The target is an NlpC/P60 domain-containing protein from Hydrogenovibrio.

Target sequence: MLARLPHFGKLSALLALAALQSLWLAGCASTPPKQVGYPIHHTQSYPKLKTNFANTQAVKKKLLREYSQWKQTPYRYGGETKKGIDCSAFVQTTFKQQFGLILPRTTKQQVTAGHYVPMSKLQPGDVVFFNIGLGVFNSGHHNGIYLGNHHFMHASSSEGVTISSLDNDFWRRHYWTARRIGTSLAQKP

Starting nanobody (VHH), numbered sequentially along the chain: QVQLQESGGGLVQAGGSLRLSCAASGSIFKLNRMDWDRQAPGKQRELVATILSDGFILYADSVKGRFTISRDNAKNTVYLQMNSLKPEDTAVYYCNAGVIGRSGRARSYWGQGTQVTVSS

Here is the predicted structure of the unmutated complex.
């Protein structure tokens, strides 16, 4: 009696522990954990976004205006002005000036913004990222803004602010990922 | 090492047409990008049109529908057909090129410019 009860009780305790573990796992599945990453800070004008990002023609038009203003601005590491700008500062400045969206300053921080976009689903306004260094830890990372038709605008270290092709061997070989930061909500003016 | 020469500028009445040419010469592996920019007196230089080697084309809003950019890859030459010219199109027009060398990276080159004057 007593020896069988402790053995039977241990088996019942193991089943109860397994059920509690399953309840904890099931509870976690209903709400995704907070992702580790740098959050996007929207301006107080978030409901007043200038552009619906589902309207790709309107997005492309704004991007081309920004390119026209910044074209040939020299590249400068840590630069943020017409005297010199780096890749992530150009992305940050473009989103602020054309879309009223405040992005983080660095490429490492920007790669966690918005949501992932596969290369086959790129649309104007998506941010494209490249790994041109030896490591994946911020060294040698580069980015730009997709314009459509496999082209992107960026601050190039050799040309300044310019347009390049994703089909170019260098950029194709170093392609990493893309993020969609803007909203596709119907927020008409 | 790379030289760009613009031609085809001049004086024309409003509503008229001009065709600009930009010929690239020198050590060229691939002419990747050709732009037309313009600078009016007292204004900043602005993009007019872009053409890439794969046929990708962009126009400034102010010229779309009136100007046509094209290229002849065999001659390393870019053209700007300017129709329905307006006095506000008066500027020096510059050719700008992104040239791919043996490194596979593009470098930027500028022409000397050609004057376009549109009389009212």
């Amino acid at each position: 009696m007593l020896a069988r009860l402790p053995h039977f009780g241990k088996l019942s305790a193991l089943l109860a522990l397994a059920a509690l573990q399953s309840l904890w796992l099931a509870g976690c599945a209903s709400t995704p954990p907070k992702q580790v990453g740098y959050p996007i800070h929207h301006t107080q004008s978030y409901p007043k976004l200038k552009t619906n990002f589902a309207n790709t023609q309107a997005v492309k038009k704004k991007l081309l205006r920004e390119y026209s203003q910044w074209k040939q601005t020299p590249y400068r590491y840590g630069g943020e002005t017409k005297k010199g700008i780096d890749c992530s500062a150009f992305v940050q400045t473009t989103f602020k000036q054309q879309f009223g969206l405040i992005l983080p300053r660095t490429t490492k921080q920007q790669v966690t913004a918005g949501h992932y976009v596969p290369m086959s689903k790129l649309q104007p306004g998506d941010v494209v990222f490249f790994n041109i260094g030896l490591g994946v830890f911020n060294s040698g990372h580069h980015n730009g803004i997709y314009l459509g038709n496999h082209h992107f605008m960026h601050a190039s270290s050799s040309e300044g602010v310019t347009i390049s092709s994703l089909d170019n061997d260098f950029w194709r070989r170093h392609y990493w990922t893309a993020r969609r930061i803007g909203t596709s909500l119907a927020q008409k003016p | 090492q790379v030289q760009l020469q613009e031609s085809g500028g001049g004086l024309v009445q409003a509503g008229g047409s001009l065709r600009l040419s930009c010929a690239a010469s020198g050590s060229i592996f691939k002419l990747n990008r050709m732009d037309w920019d313009r600078q009016a007196p007292g204004k900043q230089r602005e993009l007019v049109a872009t053409i890439l080697s794969d046929g990708f084309i962009l126009y400034a809003d102010s010229v779309k529908g009136r100007f046509t950019i094209s290229r002849d890859n065999a001659k390393n030459t870019v053209y700007l057909q300017m129709n329905s010219l307006k006095p506000e199109d008066t500027a020096v027009y510059y050719c700008n090129a992104g040239v791919i060398g043996r490194s596979g990276r593009a470098r930027s080159y500028w022409g000397q410019g050609t004057q376009v004057t549109v009389s009212s």

All structures and effects described here come from computational prediction and assessment of the interface, not from measurement.

## Variant 1: D35G+D54T

In the starting nanobody, the first parent, D35 of CDR1 packs against target K71 and forms a salt bridge with it, while D54 of CDR2 hydrogen-bonds to target H151. Against the target, D35G+D54T is predicted to perform far worse than the parent. No reliable binding geometry emerges, so new contacts cannot be assigned. Removing both carboxylates plausibly costs polar anchoring, and neither mutation is kept.

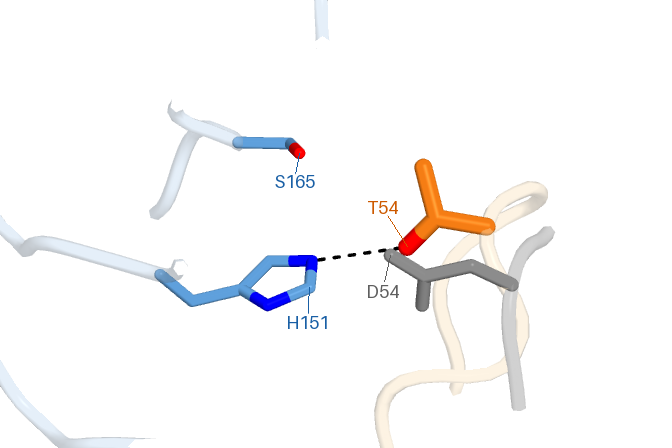
D54T is shown near target H151 and S165, with the old side chain gray, the new one orange and target residues blue. Only one of the repeated predictions is pictured each time, with dashes for its possible hydrogen bonds; the description keeps to bonds found in a majority of the models.

## Variant 2: L31I+G98R

L31 in CDR1 has no consistent contact, and G98 in CDR3 only grazes target E159. Binding-wise, L31I+G98R is predicted to be improved, and it becomes the parent.

I31 remains uninvolved, while R98 packs against target E159, an acidic neighbor that should suit arginine. The nanobody also repositions. Its L47 backbone hydrogen-bonds to target S68, and L52 and D61 pack against target I163 and K61, respectively. R33 loses its salt bridge to target E159, and D35 and L47 stop packing against target K71. Either mutation could contribute to the gain.

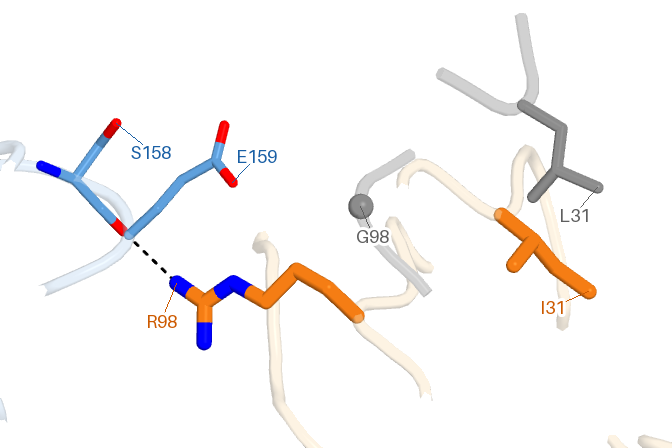
G98R and L31I are shown with target S158 and E159.

## Variant 3: S103R+S108N

Within CDR3, S103 makes no lasting contact and S108 rests against target Q72. S103R+S108N is predicted to improve affinity greatly, and both mutations are carried forward. R103 finds no regular partner, N108 still packs against target Q72, and framework D61 gains a salt bridge with target K61. That charge pair may help, but the local contacts do not explain so large a gain.

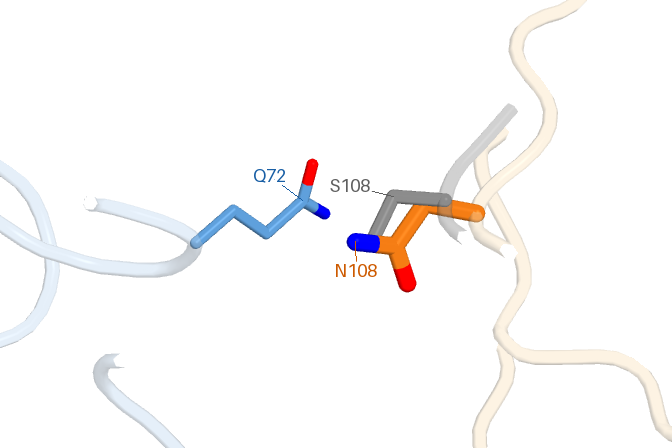
S108N is shown beside target Q72.

## Variant 4: I100L

I100 in CDR3 has no persistent contact with the target. In mutant I100L, predicted binding is essentially preserved. Leucine finds no partner either, so moving the side chain's branch point probably changes little at the interface. The parent retains isoleucine.

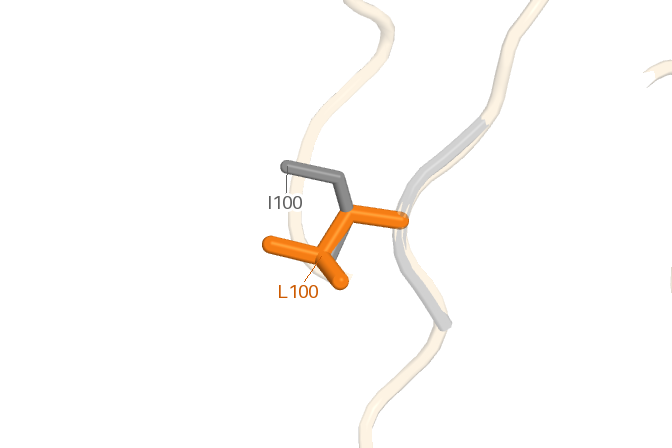
I100L is shown with the old binder laid onto the new pose and no target residue close enough to draw.

## Variant 5: Y59R+N96K

Y59 in CDR2 brushes target L64, and N96 in CDR3 hydrogen-bonds to target K71 and Q72. With Y59R+N96K, the binder is expected to bind far less tightly, and the pair is dropped. The prediction settles on no dependable arrangement. Lysine cannot accept hydrogen bonds as asparagine does and would bring positive charge near target K71, although Y59R may share the cost.

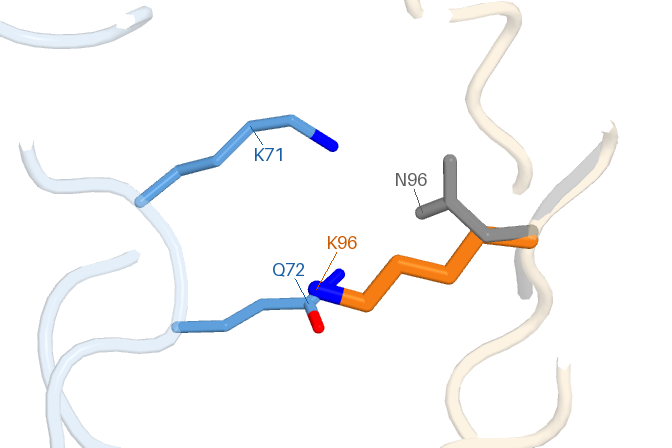
N96K is shown near target K71 and Q72, with the variant laid onto the earlier design's pose.

## Variant 6: R33S

R33 in CDR1 now only skims target Y67, Q72 and T162. Predicted affinity after R33S stands above that of the parent, and the mutation is adopted.

Serine makes no regular contact, but other residues adjust. N32 gains a hydrogen bond to target E159, and R98 trades its bond to the backbone of target S158 for bonds to the backbones of target E159 and V161. Removing a bulky, underused cation probably lets R98 settle more favorably.

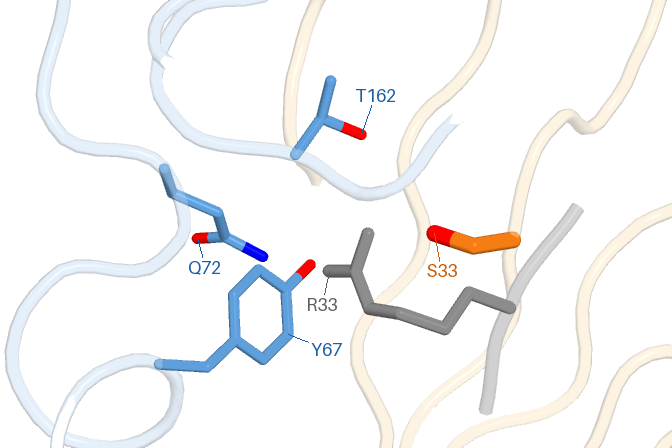
R33S is shown with target Y67, Q72 and T162.

## Variant 7: R98G+R103V

R98 hydrogen-bonds to target T162 and the backbones of target E159 and V161, and packs against E159 and T162. R103 has no stable partner. Against the target, R98G+R103V is predicted to perform far worse than the parent and is discarded. The nanobody shifts, G98 merely grazes target Q72, and V103 stays unengaged. Loss of the R98 network is the likelier cause, though this pair cannot establish it.

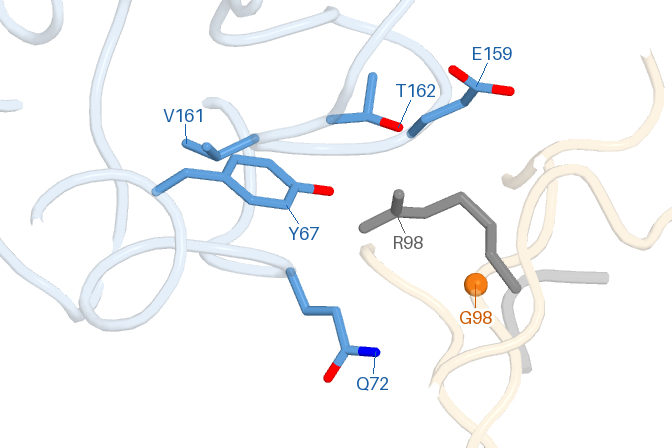
R98G is shown with target Y67, Q72, E159, V161 and T162.

## Variant 8: N96L+G104D

N96 hydrogen-bonds to target K71 and Q72, while G104 in CDR3 lightly touches target S158. Binding-wise, N96L+G104D is predicted to be severely impaired, so the parent stays.

L96 makes only glancing contact with the same target residues, D104 still just reaches target S158, and R98 loses its hydrogen bond to target T162. Leucine is close to asparagine in size but lacks its polar amide, which may explain the decline. Aspartate could also restrict a loop conformation that glycine allows.

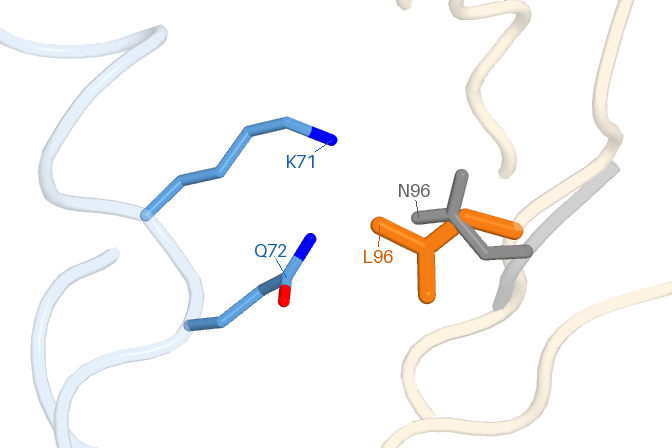
N96L is shown beside target K71 and Q72.

## Variant 9: F29L

F29 in CDR1 makes no sustained target contact. F29L is predicted to leave affinity about as it is. Leucine is equally unengaged, suggesting that the aromatic ring adds little to recognition. The mutation is not carried forward.

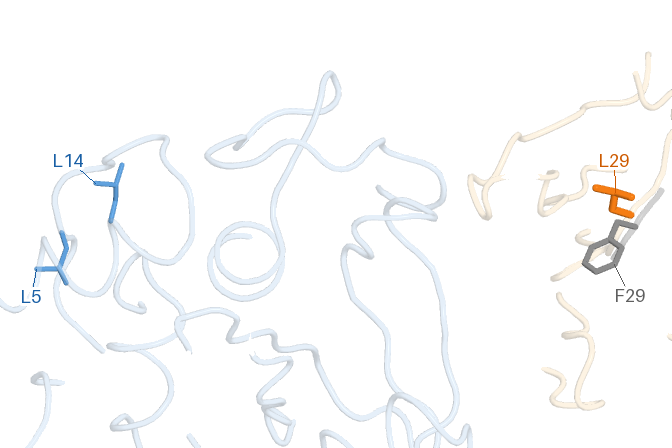
F29L is shown with target L5 and L14.

## Variant 10: I100L

This mutation returns in the current parent, where I100 packs against target E159. In mutant I100L, predicted binding is again roughly preserved. Leucine touches target E159 only lightly, so close packing here appears dispensable. Isoleucine remains in the parent.

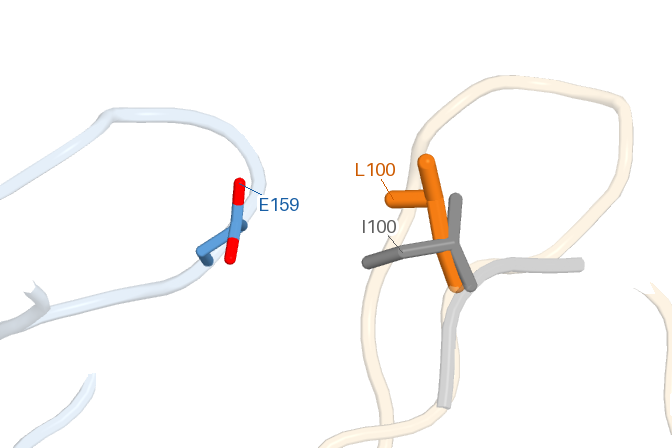
I100L is shown beside target E159.

## Variant 11: S27Y+F29V

Neither S27 nor F29 in CDR1 consistently touches the target. With S27Y+F29V, the binder is expected to bind about as tightly, and the parent is unchanged.

Neither new side chain engages, yet the nanobody moves. R98 exchanges its hydrogen bonds to target T162 and the V161 backbone for one to the target S158 backbone, and I100 stops packing against target E159. The arginine seems able to use alternative partners along this stretch.

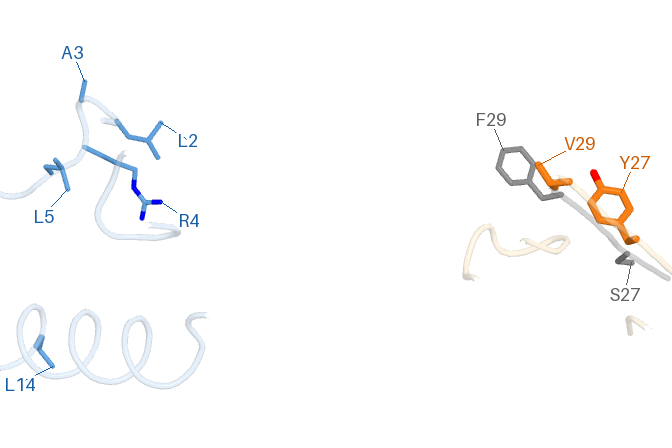
S27Y and F29V are shown with target L2, A3, R4, L5 and L14.

## Variant 12: R103L

R103 has no regular partner on the target. Predicted affinity after R103L stands about level with that of the parent, which keeps its arginine. Leucine makes no lasting contact either. Positive charge thus appears unnecessary here, which points to position 98 as the main source of the loss in R98G+R103V.

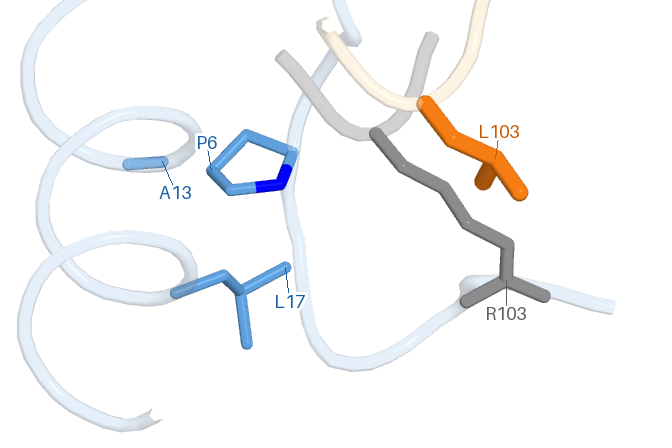
R103L is shown with target P6, A13 and L17.

## Variant 13: L58F+R103K

L58 in CDR2 packs against L64 in a target helix, while R103 is unengaged. Against the target, L58F+R103K is predicted to perform worse than the parent and is set aside.

F58 spreads across target K60, L64, L147 and I163, but nearby F56 loses its packing against target I163. K103 finds no partner. Since position 103 tolerates leucine, the larger ring at 58 is the likelier problem, perhaps because it crowds its neighbor. Broader contact need not mean a better fit.

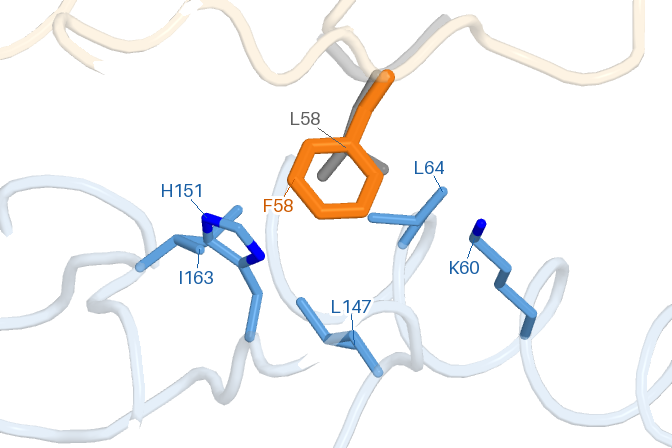
L58F is shown with target K60, L64, L147, H151 and I163.

## Variant 14: R98F

R98 combines packing against target E159 and T162 with hydrogen bonds to target T162 and the nearby backbone. Binding-wise, R98F is predicted to be severely impaired, and arginine is retained.

F98 still packs against target E159 but cannot reproduce the hydrogen bonds. N32 also loses its bond to target E159, although N108 gains one to target Q72. This single mutation suggests that bulk is insufficient and that the site favors arginine's charged, hydrogen-donating tip.

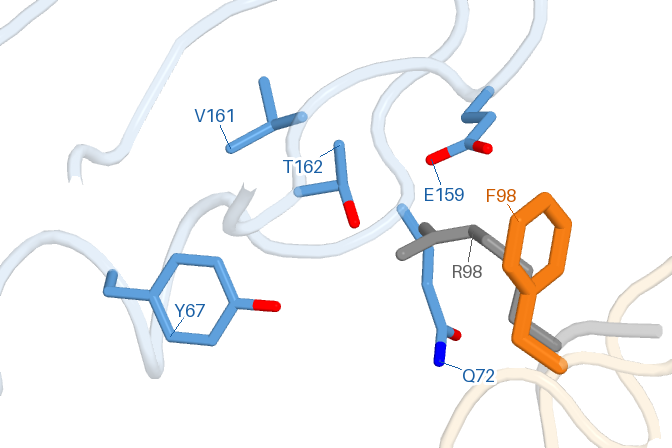
R98F is shown with target Y67, Q72, E159, V161 and T162.

## Variant 15: D35G+Y59F

D35 forms a salt bridge with target K71, and Y59 grazes target L64. D35G+Y59F is predicted to weaken affinity greatly, and neither mutation is kept.

G35 loses contact, while F59 behaves much like tyrosine. L58 gains packing against target Y67, but N96 loses its hydrogen bonds to target K71 and Q72, and R98 its bond to the target E159 backbone. D35 may help organize this polar network. Both variants containing D35G fare badly, although neither tests it alone.

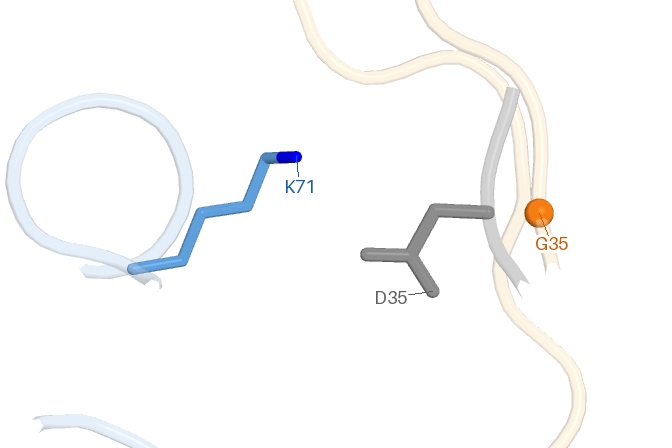
D35G is shown beside target K71.

## Variant 16: L58I+G104E

L58 rests against target L64, and G104 just reaches target S158. In mutant L58I+G104E, predicted binding is diminished, so the parent stays.

I58 packs against target L64 and I163, E104 has no consistent partner, and both I100 and A106 stop packing against target E159. An added carboxylate may disfavor CDR3's approach to that acidic residue, in keeping with the variant containing G104D. The altered branching at 58 could also contribute.

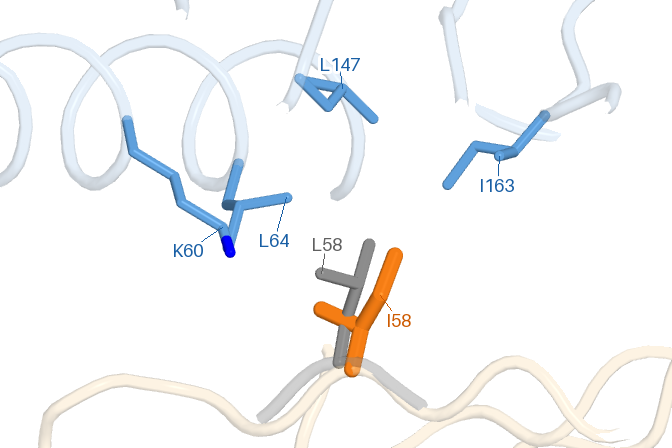
L58I is shown with target K60, L64, L147 and I163.

## Variant 17: D54Y+R98L

D54 hydrogen-bonds to target H151, and R98 engages target E159, V161 and T162. With D54Y+R98L, the binder is expected to bind far less tightly, and the pair is rejected.

Y54 keeps a hydrogen bond to target H151, but L98 loses contact and the nanobody shifts. D37 gains a hydrogen bond to target S68, and W110 packs against target K71. Meanwhile, L47 and F56 stop packing against target K71 and I163, respectively, and N96 loses its bond to target Q72. Losing the arginine is again a likely cause, though D54Y is not tested alone.

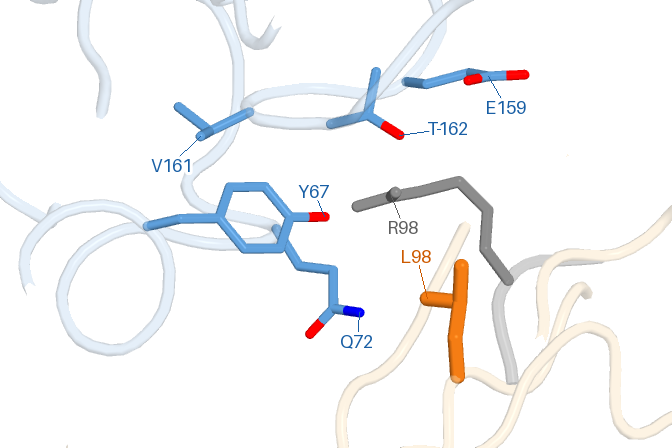
R98L is shown with target Y67, Q72, E159, V161 and T162.

## What the target favors

The best design is variant 6, carrying L31I+R33S+G98R+S103R+S108N. It is predicted to bind far better than the starting nanobody, with a confidently modelled interface.

Final sequence: QVQLQESGGGLVQAGGSLRLSCAASGSIFKINSMDWDRQAPGKQRELVATILSDGFILYADSVKGRFTISRDNAKNTVYLQMNSLKPEDTAVYYCNARVIGRRGRARNYWGQGTQVTVSS

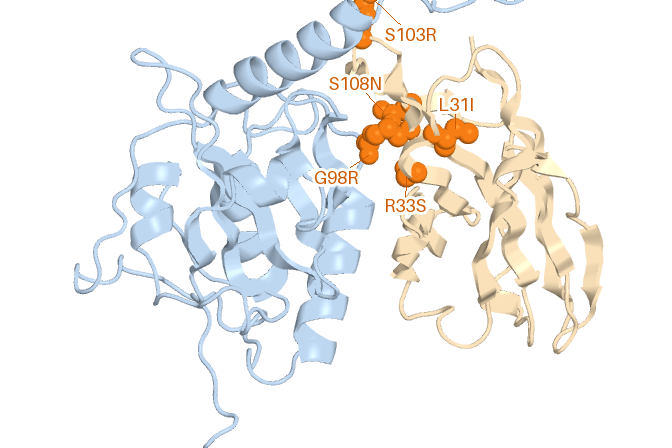
The whole final complex is shown with the target pale blue, the binder pale orange and side chains that differ from the start as orange spheres.

The predictions favor arginine at binder position 98, engaging target E159, V161 and T162, together with a small serine at 33. Around target K71 and Q72, they favor acidic D35 and D37 and the amide of N96, with N108 and W110 lying against target Q72. Binder D54 and D61 add polar links to target H151 and K61, respectively.

Hydrophobic packing completes the modelled interface, with binder L47 against target Y67 and K71, L52 and F56 against target I163, and L58 against target L64. Binder positions 27, 29, 100 and 103 tolerate some substitution, without predicted benefit.

The clearest change to avoid is replacing R98 with a side chain that cannot donate hydrogen bonds. On evidence from paired mutations only, the predictions also disfavor glycine at 35, lysine or leucine at 96, phenylalanine or isoleucine at 58, and acidic residues at 104.